The target is the archaeal photosystem I assembly protein Ycf3, possibly a single domain of it: MNNKEKVLLHKGMDKVKRMEFLDALEIFERVLTMNPQIPDAWNNKGVALFRLGRPEEALECYARAQEIEPENLDALRNRAFVLRSLGRMEEALETYDTVLQKGGDAIDLESTAFVLTALGRLEEAINCLLLARDKAPLDRFETEIEQLKGMIEQKRSEADSVPGESSADEENSEGKE

The starting antibody Fv, numbered sequentially along each chain: VH: QVQLVQSGAEVKKPGSSVKVSCKASGGSISSNSVSWVRQAPGQGLEWMGWIYPDNGKVNYAQKFQGRVIITADESSNTAYMELNSLKSEDTAVYYCAKIDFTASFKSKKSKIKYDVIWGQGTMVTVSS VL: DIVLTQTPLSLPVSLGDQASISCRSSQSLEDKDGRISLHWYLQKPGQSPKLLIYKASNRASGVPDRFSGSGSGTDFTLKISRVEAEDLGVYFCSQDYGGKSVTFGAGTKLELK

Folding the sequences together gives this model.
């Protein structure tokens, strides 16, 4: 990356920081016309596109950033967040699994728990947050765990109030754990 | 694979201070908490404290409160432990350690590979 | 502070023997989520400690099946089904209950008779 490309990249990143996303997008398009092999330019173009309400184009940009720099966790995190915003939770989970296989942090585990919760996998979400607690001393994980326990208890109460329903006990008693 | 490499052995006089470094490679020092543990010759393990480098939160063992300072520098990917007012009973090997695991939630049964990575240890000798 | 008491402090064995090491905690190490904050390490001469068992019963990455951990509440056991020469060294239990402090047992030296 030459000095001209560096200057334009930093100018575009300054526009992102100032929330001037249309201007930022134009700058990153210029940078990528000059040199399409700049992962930070692709990643920041994706951020600008997402903020402009163009999430599918943002996903394409993150894919290009990852192709250039496969170990770039930021592009994967951004992809997963956009997928969450689109309700594409299974794809978000796949993307977070890739992050976690590369040694993700407690925030990545928290994000994974959110996706598991949206998929109805509440016990797995609790286990995910317990792992996040092992990585980082953040008090909010306790609150999130208790909220998930409450959701499980609410579902159990609703199942118990259905006439003739008893299948939950069988599933729990088989040691599916 | 995270690896932790510590600074070299030191010989110190009583009343002085020592600062041991712990540099991470193959991963970020900030990915989780870093603990410091010491072991006097022929003795057991004694936890000194931990730091969470992401926000700088520390927690010290009460025995070392007021004498130990644990810090981290993300730009150099290094954690530090400083022990002040050294005494002969501070003669020990000093270790850094951190949790290292990978996880997958793709299938209903999560897969976890869990370990604790230790530095090689730093011998600190305090003698007159 | 939570005190961990290991027994025995020295355990002479022959290769191929079963070995059993006890760790007793001054208070329960089981939290409100059912997680047990008790771990086992092996330290071979001249080496850093190595994790064997985490959260009472889970083998760490790469640890052979001959190692197993069990227990709940205050009483915990590490078992080695068939002692090999590479298993000789000092075994420590540790606790990190509540995430605020860590303590270690005094250690159990596994050595040849």
């Amino acid at each position: 990356m030459n000095n001209k490309e560096k200057v334009l990249l930093h100018k575009g990143m300054d526009k992102v920081k100032r929330m001037e996303f249309l201007d930022a997008l134009e700058i990153f398009e210029r940078v990528l016309t000059m040199n399409p092999q700049i992962p930070d330019a692709w990643n920041n173009k994706g951020v600008a596109l997402f903020r402009l309400g163009r999430p599918e184009e943002a996903l394409e940009c993150y894919a290009r950033a990852q192709e250039i720099e496969p170990e770039n966790l930021d592009a994967l995190r951004n992809r997963a967040f956009v997928l969450r915003s689109l309700g594409r939770m299974e794809e978000a989970l796949e993307t977070y699994d890739t992050v976690l296989q590369k040694g993700g942090d407690a925030i990545d585990l928290e994000s994974t728990a959110f996706v598991l919760t949206a998929l109805g996998r509440l016990e797995e979400a609790i286990n995910c947050l317990l792992l996040a607690r092992d990585k980082a001393p953040l008090d909010r994980f306790e609150t999130e765990i208790e909220q998930l326990k409450g959701m499980i208890e609410q579902k159990r109460s609703e199942a118990d109030s259905v006439p003739g329903e008893s299948s939950a006990d069988e599933e729990n008693s088989e040691g599916k754990e | 694979q995270v690896q932790l490499v510590q600074s070299g052995a030191e010989v110190k006089k009583p009343g002085s201070s020592v600062k041991v470094s712990c540099k991470a490679s193959g991963g970020s020092i900030s990915s989780n908490s870093v603990s410091w543990v010491r072991q006097a010759p022929g003795q057991g393990l004694e936890w000194m404290g931990w730091i969470y480098p992401d926000n700088g939160k520390v927690n010290y063992a009460q025995k070392f409160q007021g004498r130990v300072i644990i810090t981290a520098d993300e730009s150099s990917n290094t954690a530090y432990m400083e022990l002040n007012s050294l005494k002969s009973e501070d003669t020990a090997v000093y270790y850094c350690a951190k949790i290292d695991f990978t996880a997958s939630f793709k299938s209903k049964k999560s897969k976890i590979k869990y370990d604790v990575i230790w530095g090689q240890g730093t011998m600190v000798t305090v003698s007159s | 502070d939570i005190v961990l008491t290991q027994t025995p402090l020295s355990l002479p064995v022959s290769l191929g023997d079963q070995a059993s090491i006890s760790c007793r905690s001054s208070q329960s190490l089981e939290d409100k989520d059912g997680r047990i904050s008790l771990h086992w390490y092996l330290q071979k001469p001249g080496q850093s400690p190595k994790l064997l068992i985490y959260k009472a019963s889970n083998r760490a990455s790469g640890v052979p099946d001959r190692f197993s951990g069990s227990g709940s509440g205050t009483d915990f056991t590490l078992k080695i089904s068939r002692v090999e020469a590479e298993d000789l060294g000092v075994y420590f239990c540790s606790q990190d209950y509540g995430g605020k402090s860590v303590t270690f047992g005094a250690g159990t030296k596994l050595e040849l008779k």

All structures and effects described here come from a structural model and remain unverified by experiment.

## Mutant 1

Changing heavy-chain phenylalanine 105 to alanine and isoleucine 112 to leucine is a large predicted loss against the starting design, our first reference. The mutant cannot be placed reliably. In the reference, these CDR-H3 residues meet a hydrophobic surface: Phe105 lies against target Leu100, Thr112, Leu116 and Cys128, and Ile112 against target Leu131. Losing the ring is the likelier culprit, though it is not tested alone.

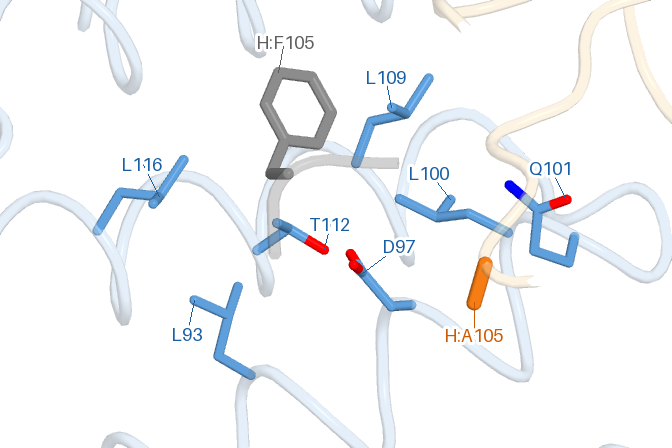
Heavy-chain phenylalanine 105 to alanine, laid onto the reference pose near target Leu100, Thr112 and Leu116, with the old side chain gray, the new orange and the target blue. Each close-up shows one of several predicted models, with close polar atoms joined by dashes; only those that persist from model to model count as bonds in the text.

## Mutant 2

With heavy-chain phenylalanine 101 to glutamate, threonine 102 to leucine and lysine 106 to tyrosine, plus light-chain lysine 32 to tyrosine, the binder should fall far behind the reference. No dependable pose emerges. Glutamate puts charge where Phe101 met target Leu109 and Leu131, and the tyrosines forfeit salt bridges, from Lys106 to target Glu94 and from Lys32 to target Glu142 and Glu146. Any of these could hurt.

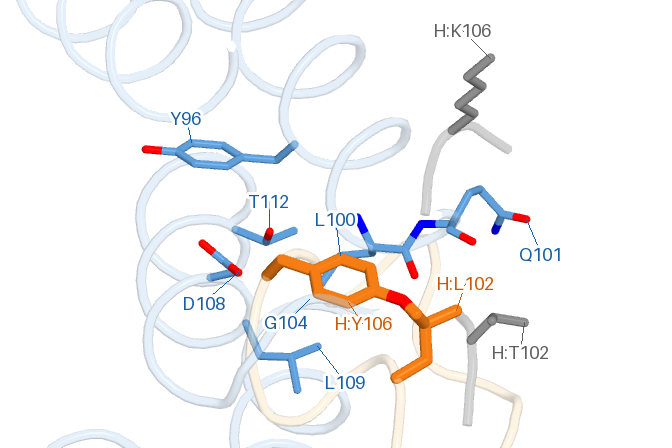
Heavy-chain lysine 106 to tyrosine and threonine 102 to leucine, laid onto the reference pose near target Leu100 and Gln101.

## Mutant 3

I expect heavy-chain tyrosine 52 to glycine to weaken binding. This CDR-H2 ring rests on the target loop at Ala136 and Pro137, and glycine makes no lasting contact. Aromatic rings stack well against proline, which probably explains the cost.

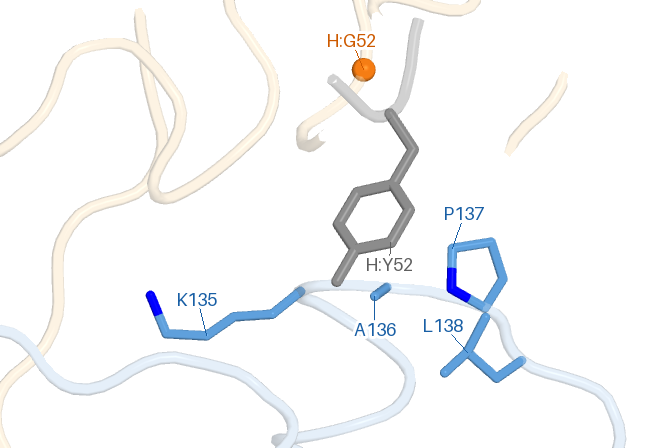
Heavy-chain tyrosine 52 to glycine, beside target Ala136 and Pro137.

## Mutant 4

Heavy-chain tyrosine 52 to leucine registers as a possible loss of affinity. Leucine reaches target Ala136 but misses Pro137, and the salt bridge from heavy-chain Lys106 to target Glu94 disappears. Hydrophobicity alone seems insufficient here.

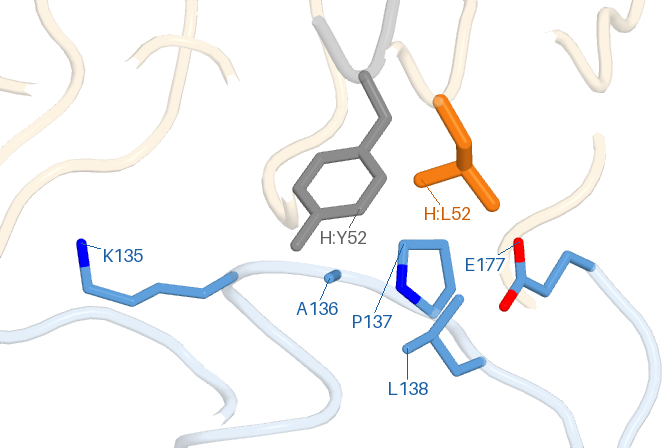
Heavy-chain tyrosine 52 to leucine, beside target Ala136 and Pro137.

## Mutant 5

With heavy-chain tryptophan 50 to lysine, serine 104 to lysine and phenylalanine 105 to leucine, plus light-chain aspartate 31 to histidine, the binder is expected to bind much less tightly. Its position is unresolved. The substitutions remove the Trp50 ring from target Pro137, the Ser104 hydroxyl from target Asp97 and the Asp31 charge from target Arg133, so blame cannot be assigned.

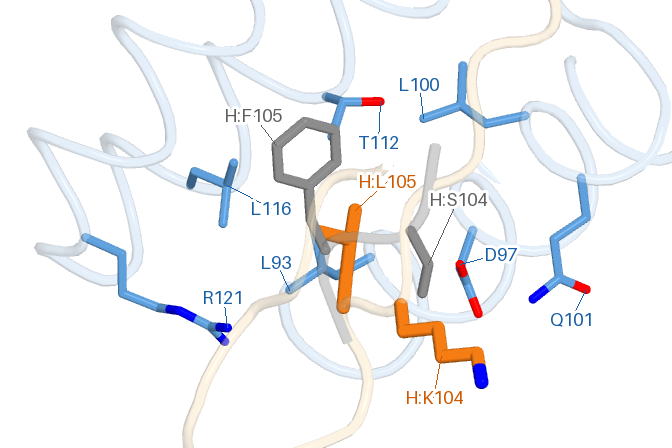
Heavy-chain phenylalanine 105 to leucine and serine 104 to lysine, near target Asp97, Leu100 and Thr112.

## Mutant 6

Heavy-chain alanine 103 to serine with serine 104 to asparagine is a large predicted loss, again without a trustworthy pose. In the reference, the Ala103 backbone hydrogen-bonds to target Gln101, and Ser104 to target Asp97. Such modest changes doing so much suggests that this part of CDR-H3 has little spare room.

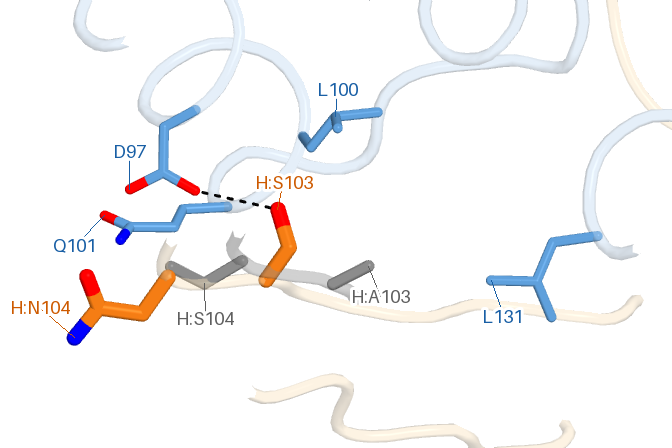
Heavy-chain alanine 103 to serine and serine 104 to asparagine, near target Asp97 and Gln101.

## Mutant 7

Carrying heavy-chain lysine 57 to tryptophan, the binder should underperform the reference. The CDR-H2 lysine only grazes target Pro137. Tryptophan settles against it, but heavy-chain Trp50 and Tyr52 lose their hold on that proline, and Phe101 leaves target Leu131. The new ring apparently displaces more than it adds.

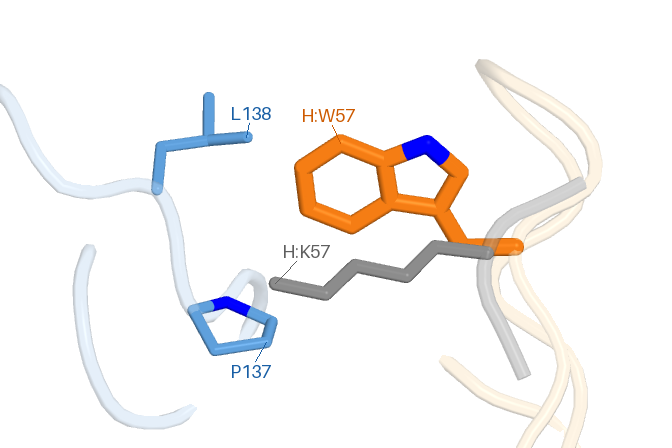
Heavy-chain lysine 57 to tryptophan, beside target Pro137 and Leu138.

## Mutant 8

My guess is that heavy-chain lysine 57 to histidine with serine 107 to methionine weakens binding. Histidine gives up the faint touch on target Pro137, while methionine keeps the backbone hydrogen bond to target Arg121. These small differences do not explain the result.

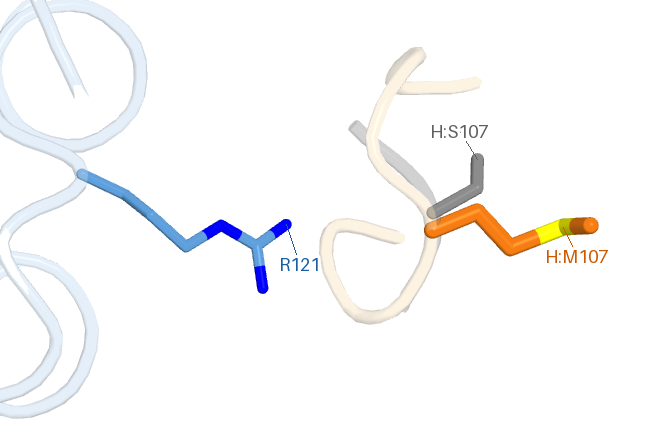
Heavy-chain serine 107 to methionine, beside target Arg121.

## Mutant 9

Heavy-chain phenylalanine 101 to isoleucine comes up as a possible affinity gain and becomes the reference. Isoleucine lets go of target Leu109 but keeps Leu131 and Lys135. Heavy-chain Tyr114 now meets target Leu131 and hydrogen-bonds to Asp134, and heavy-chain Ser31 reaches target Asp105, although Thr102 slips off target Gln101. A smaller hydrophobic residue seems to let its neighbours approach.

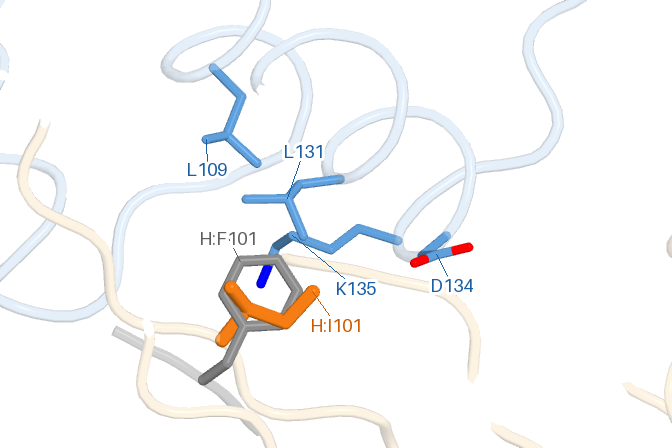
Heavy-chain phenylalanine 101 to isoleucine, among target Leu109, Leu131 and Lys135.

## Mutant 10

With heavy-chain lysine 111 to tyrosine, the binder is expected to bind about as tightly, and the reference stands. The lysine has no stable partner and tyrosine merely brushes target Gln101, so this CDR-H3 position looks peripheral.

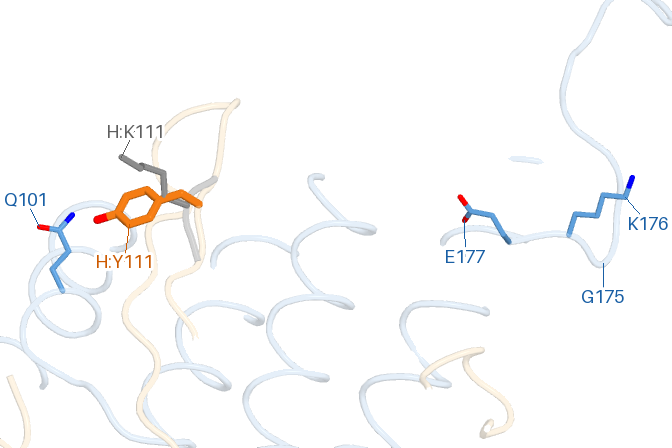
Heavy-chain lysine 111 to tyrosine, near target Gln101.

## Mutant 11

Combining heavy-chain tyrosine 52 to phenylalanine, isoleucine 99 to leucine and lysine 111 to alanine with light-chain arginine 35 to tyrosine is a predicted loss. Phe52 keeps target Ala136 but drops Pro137 and Leu138. Tyr35 stays against target Leu130, without arginine's hydrogen bond to that backbone or its salt bridge to target Asp134. Contacts at positions 99 and 111 are unchanged, making the other two likelier suspects.

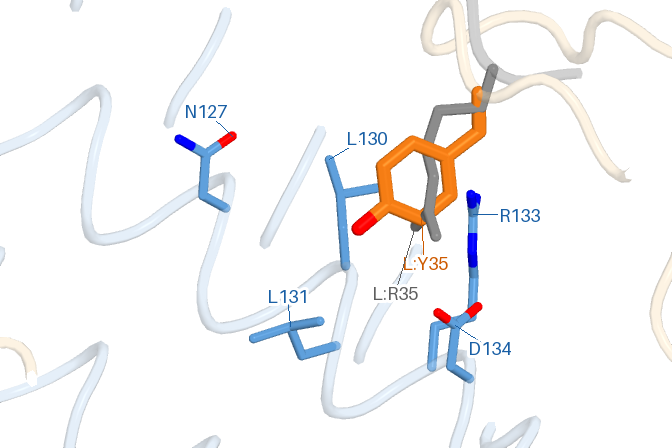
Light-chain arginine 35 to tyrosine, near target Leu130, Arg133 and Asp134.

## Mutant 12

With heavy-chain isoleucine 101 to valine and light-chain arginine 35 to glutamine, the binder should outbind the reference, and both substitutions carry forward. Valine keeps target Lys135 but loses Leu131, while in CDR-H1 Ser31 and Asn32 gain hydrogen bonds to target Ala106 and Lys135, respectively. Glutamine retains target Leu130, shedding both the Asp134 salt bridge and a repulsion with target Arg133. That bridge looks dispensable, but tyrosine also removed the repulsion, so charge relief alone is an uncertain explanation.

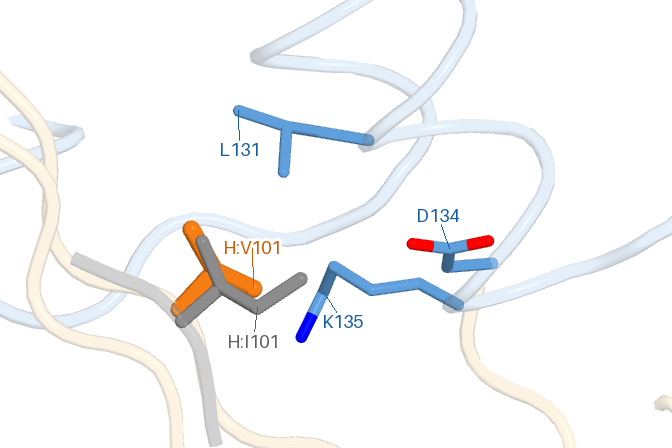
Heavy-chain isoleucine 101 to valine, near target Leu131 and Lys135.

## Mutant 13

I expect heavy-chain isoleucine 99 to proline with light-chain glycine 99 to arginine to weaken binding. Proline abandons Ile99's contacts with target Asp134 and Lys135, including a backbone hydrogen bond, and the newly gained CDR-H1 bonds vanish. The CDR-L3 arginine, where glycine had no partner, pairs with target Glu142 but crowds the like-charged Arg133, probably offsetting the benefit.

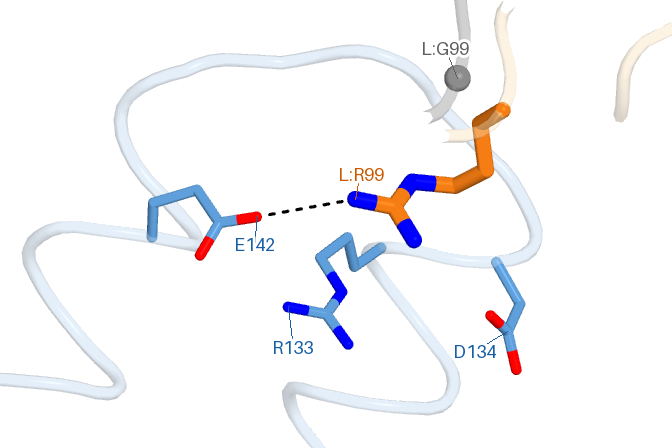
Light-chain glycine 99 to arginine, near target Arg133 and Glu142.

## Mutant 14

Heavy-chain asparagine 32 to alanine, threonine 102 to isoleucine and phenylalanine 105 to isoleucine, with light-chain aspartate 33 to histidine, together give a possible affinity gain and the new reference. Ile105 trades target Leu100, Leu116, Arg121 and Cys128 for Leu93 and Thr112, keeping its backbone bond to Asp97. Ala32 lies against target Lys135, and Ile102 against target Gln101.

In CDR-L1, Asp33 paired with target Arg133 and Lys149 but sat near Glu142 and Glu146. Histidine escapes that repulsion, hydrogen-bonds to Glu142 and Lys149, and touches Leu130 and Ile145. It plausibly suits this mixed-charge patch, though no substitution can be credited alone.

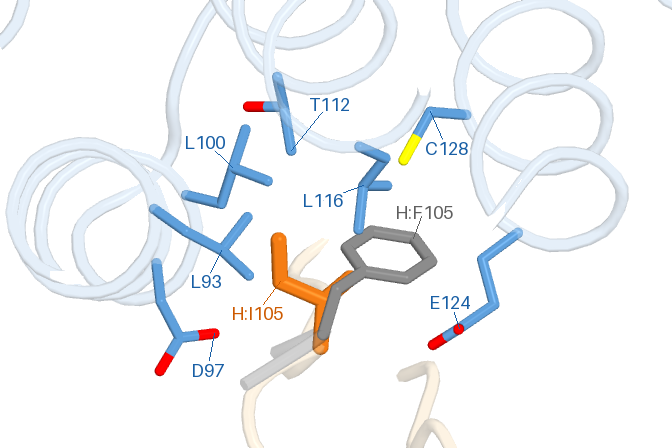
Heavy-chain phenylalanine 105 to isoleucine, among target Leu93, Asp97, Leu100 and Thr112.

## Mutant 15

With heavy-chain tyrosine 52 to phenylalanine, serine 104 to histidine and isoleucine 105 to asparagine, plus light-chain lysine 32 to asparagine, the binder is expected to bind far less tightly. Phe52 again misses target Pro137, and His104, like serine, only skims the target. Polar Asn105 keeps the backbone bond to target Asp97 but loses the packing, and Asn32 forfeits the salt bridges to target Glu142 and Glu146. Several anchors seem to weaken at once.

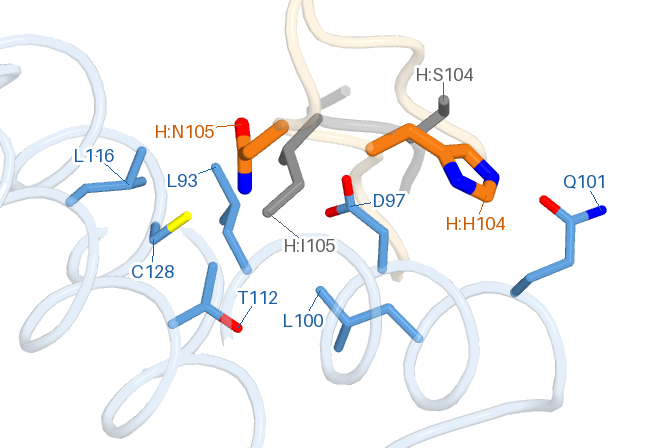
Heavy-chain isoleucine 105 to asparagine and serine 104 to histidine, near target Leu93, Asp97 and Thr112.

## Mutant 16

Heavy-chain isoleucine 102 to leucine with light-chain aspartate 31 to glycine is a large predicted loss. Leucine hardly reaches target Gln101, glycine loses the salt bridge to target Arg133, and the whole binder shifts. Either substitution could be responsible.

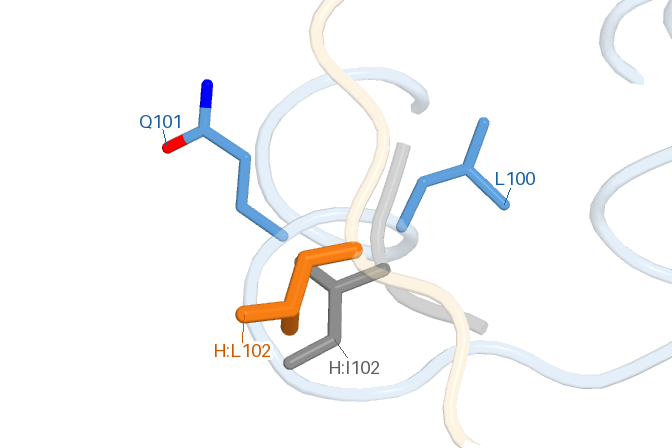
Heavy-chain isoleucine 102 to leucine, near target Leu100 and Gln101.

## What the target wants

The best design is mutant 14, with a confidently modelled interface and far better predicted binding than the start: VH: QVQLVQSGAEVKKPGSSVKVSCKASGGSISSASVSWVRQAPGQGLEWMGWIYPDNGKVNYAQKFQGRVIITADESSNTAYMELNSLKSEDTAVYYCAKIDVIASIKSKKSKIKYDVIWGQGTMVTVSS VL: DIVLTQTPLSLPVSLGDQASISCRSSQSLEDKHGQISLHWYLQKPGQSPKLLIYKASNRASGVPDRFSGSGSGTDFTLKISRVEAEDLGVYFCSQDYGGKSVTFGAGTKLELK

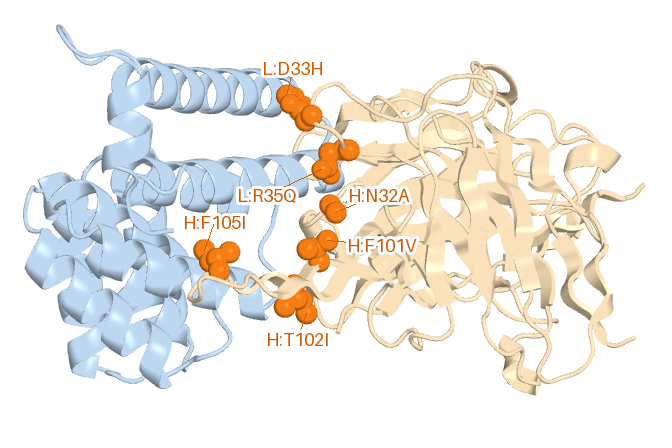
The final complex, target pale blue and binder pale orange, with side chains that differ from the start as orange spheres.

On the heavy chain, the predictions favor Trp50 and Tyr52 around target Pro137, without a competing ring at 57. CDR-H3 does best with branched hydrophobic residues: Ile99 against target Asp134 and Lys135, Val101 against Leu131, Ile102 against Gln101, and Ile105 against Leu93 and Thr112. Heavy-chain Tyr114 adds a hydrogen bond to target Asp134.

On the light chain, they favor Asp31 opposite target Arg133, Lys32 opposite Glu142 and Glu146, and Lys55 opposite Asp134, with neutral, polar His33 and Gln35 beside target Leu130.

Avoid replacing heavy-chain Tyr52. On weaker evidence, from combined substitutions, also avoid enlarging heavy-chain Ser104, placing proline at 99, leucine at 102 or a tiny or polar residue at 105, and removing the charges at light-chain 31 and 32.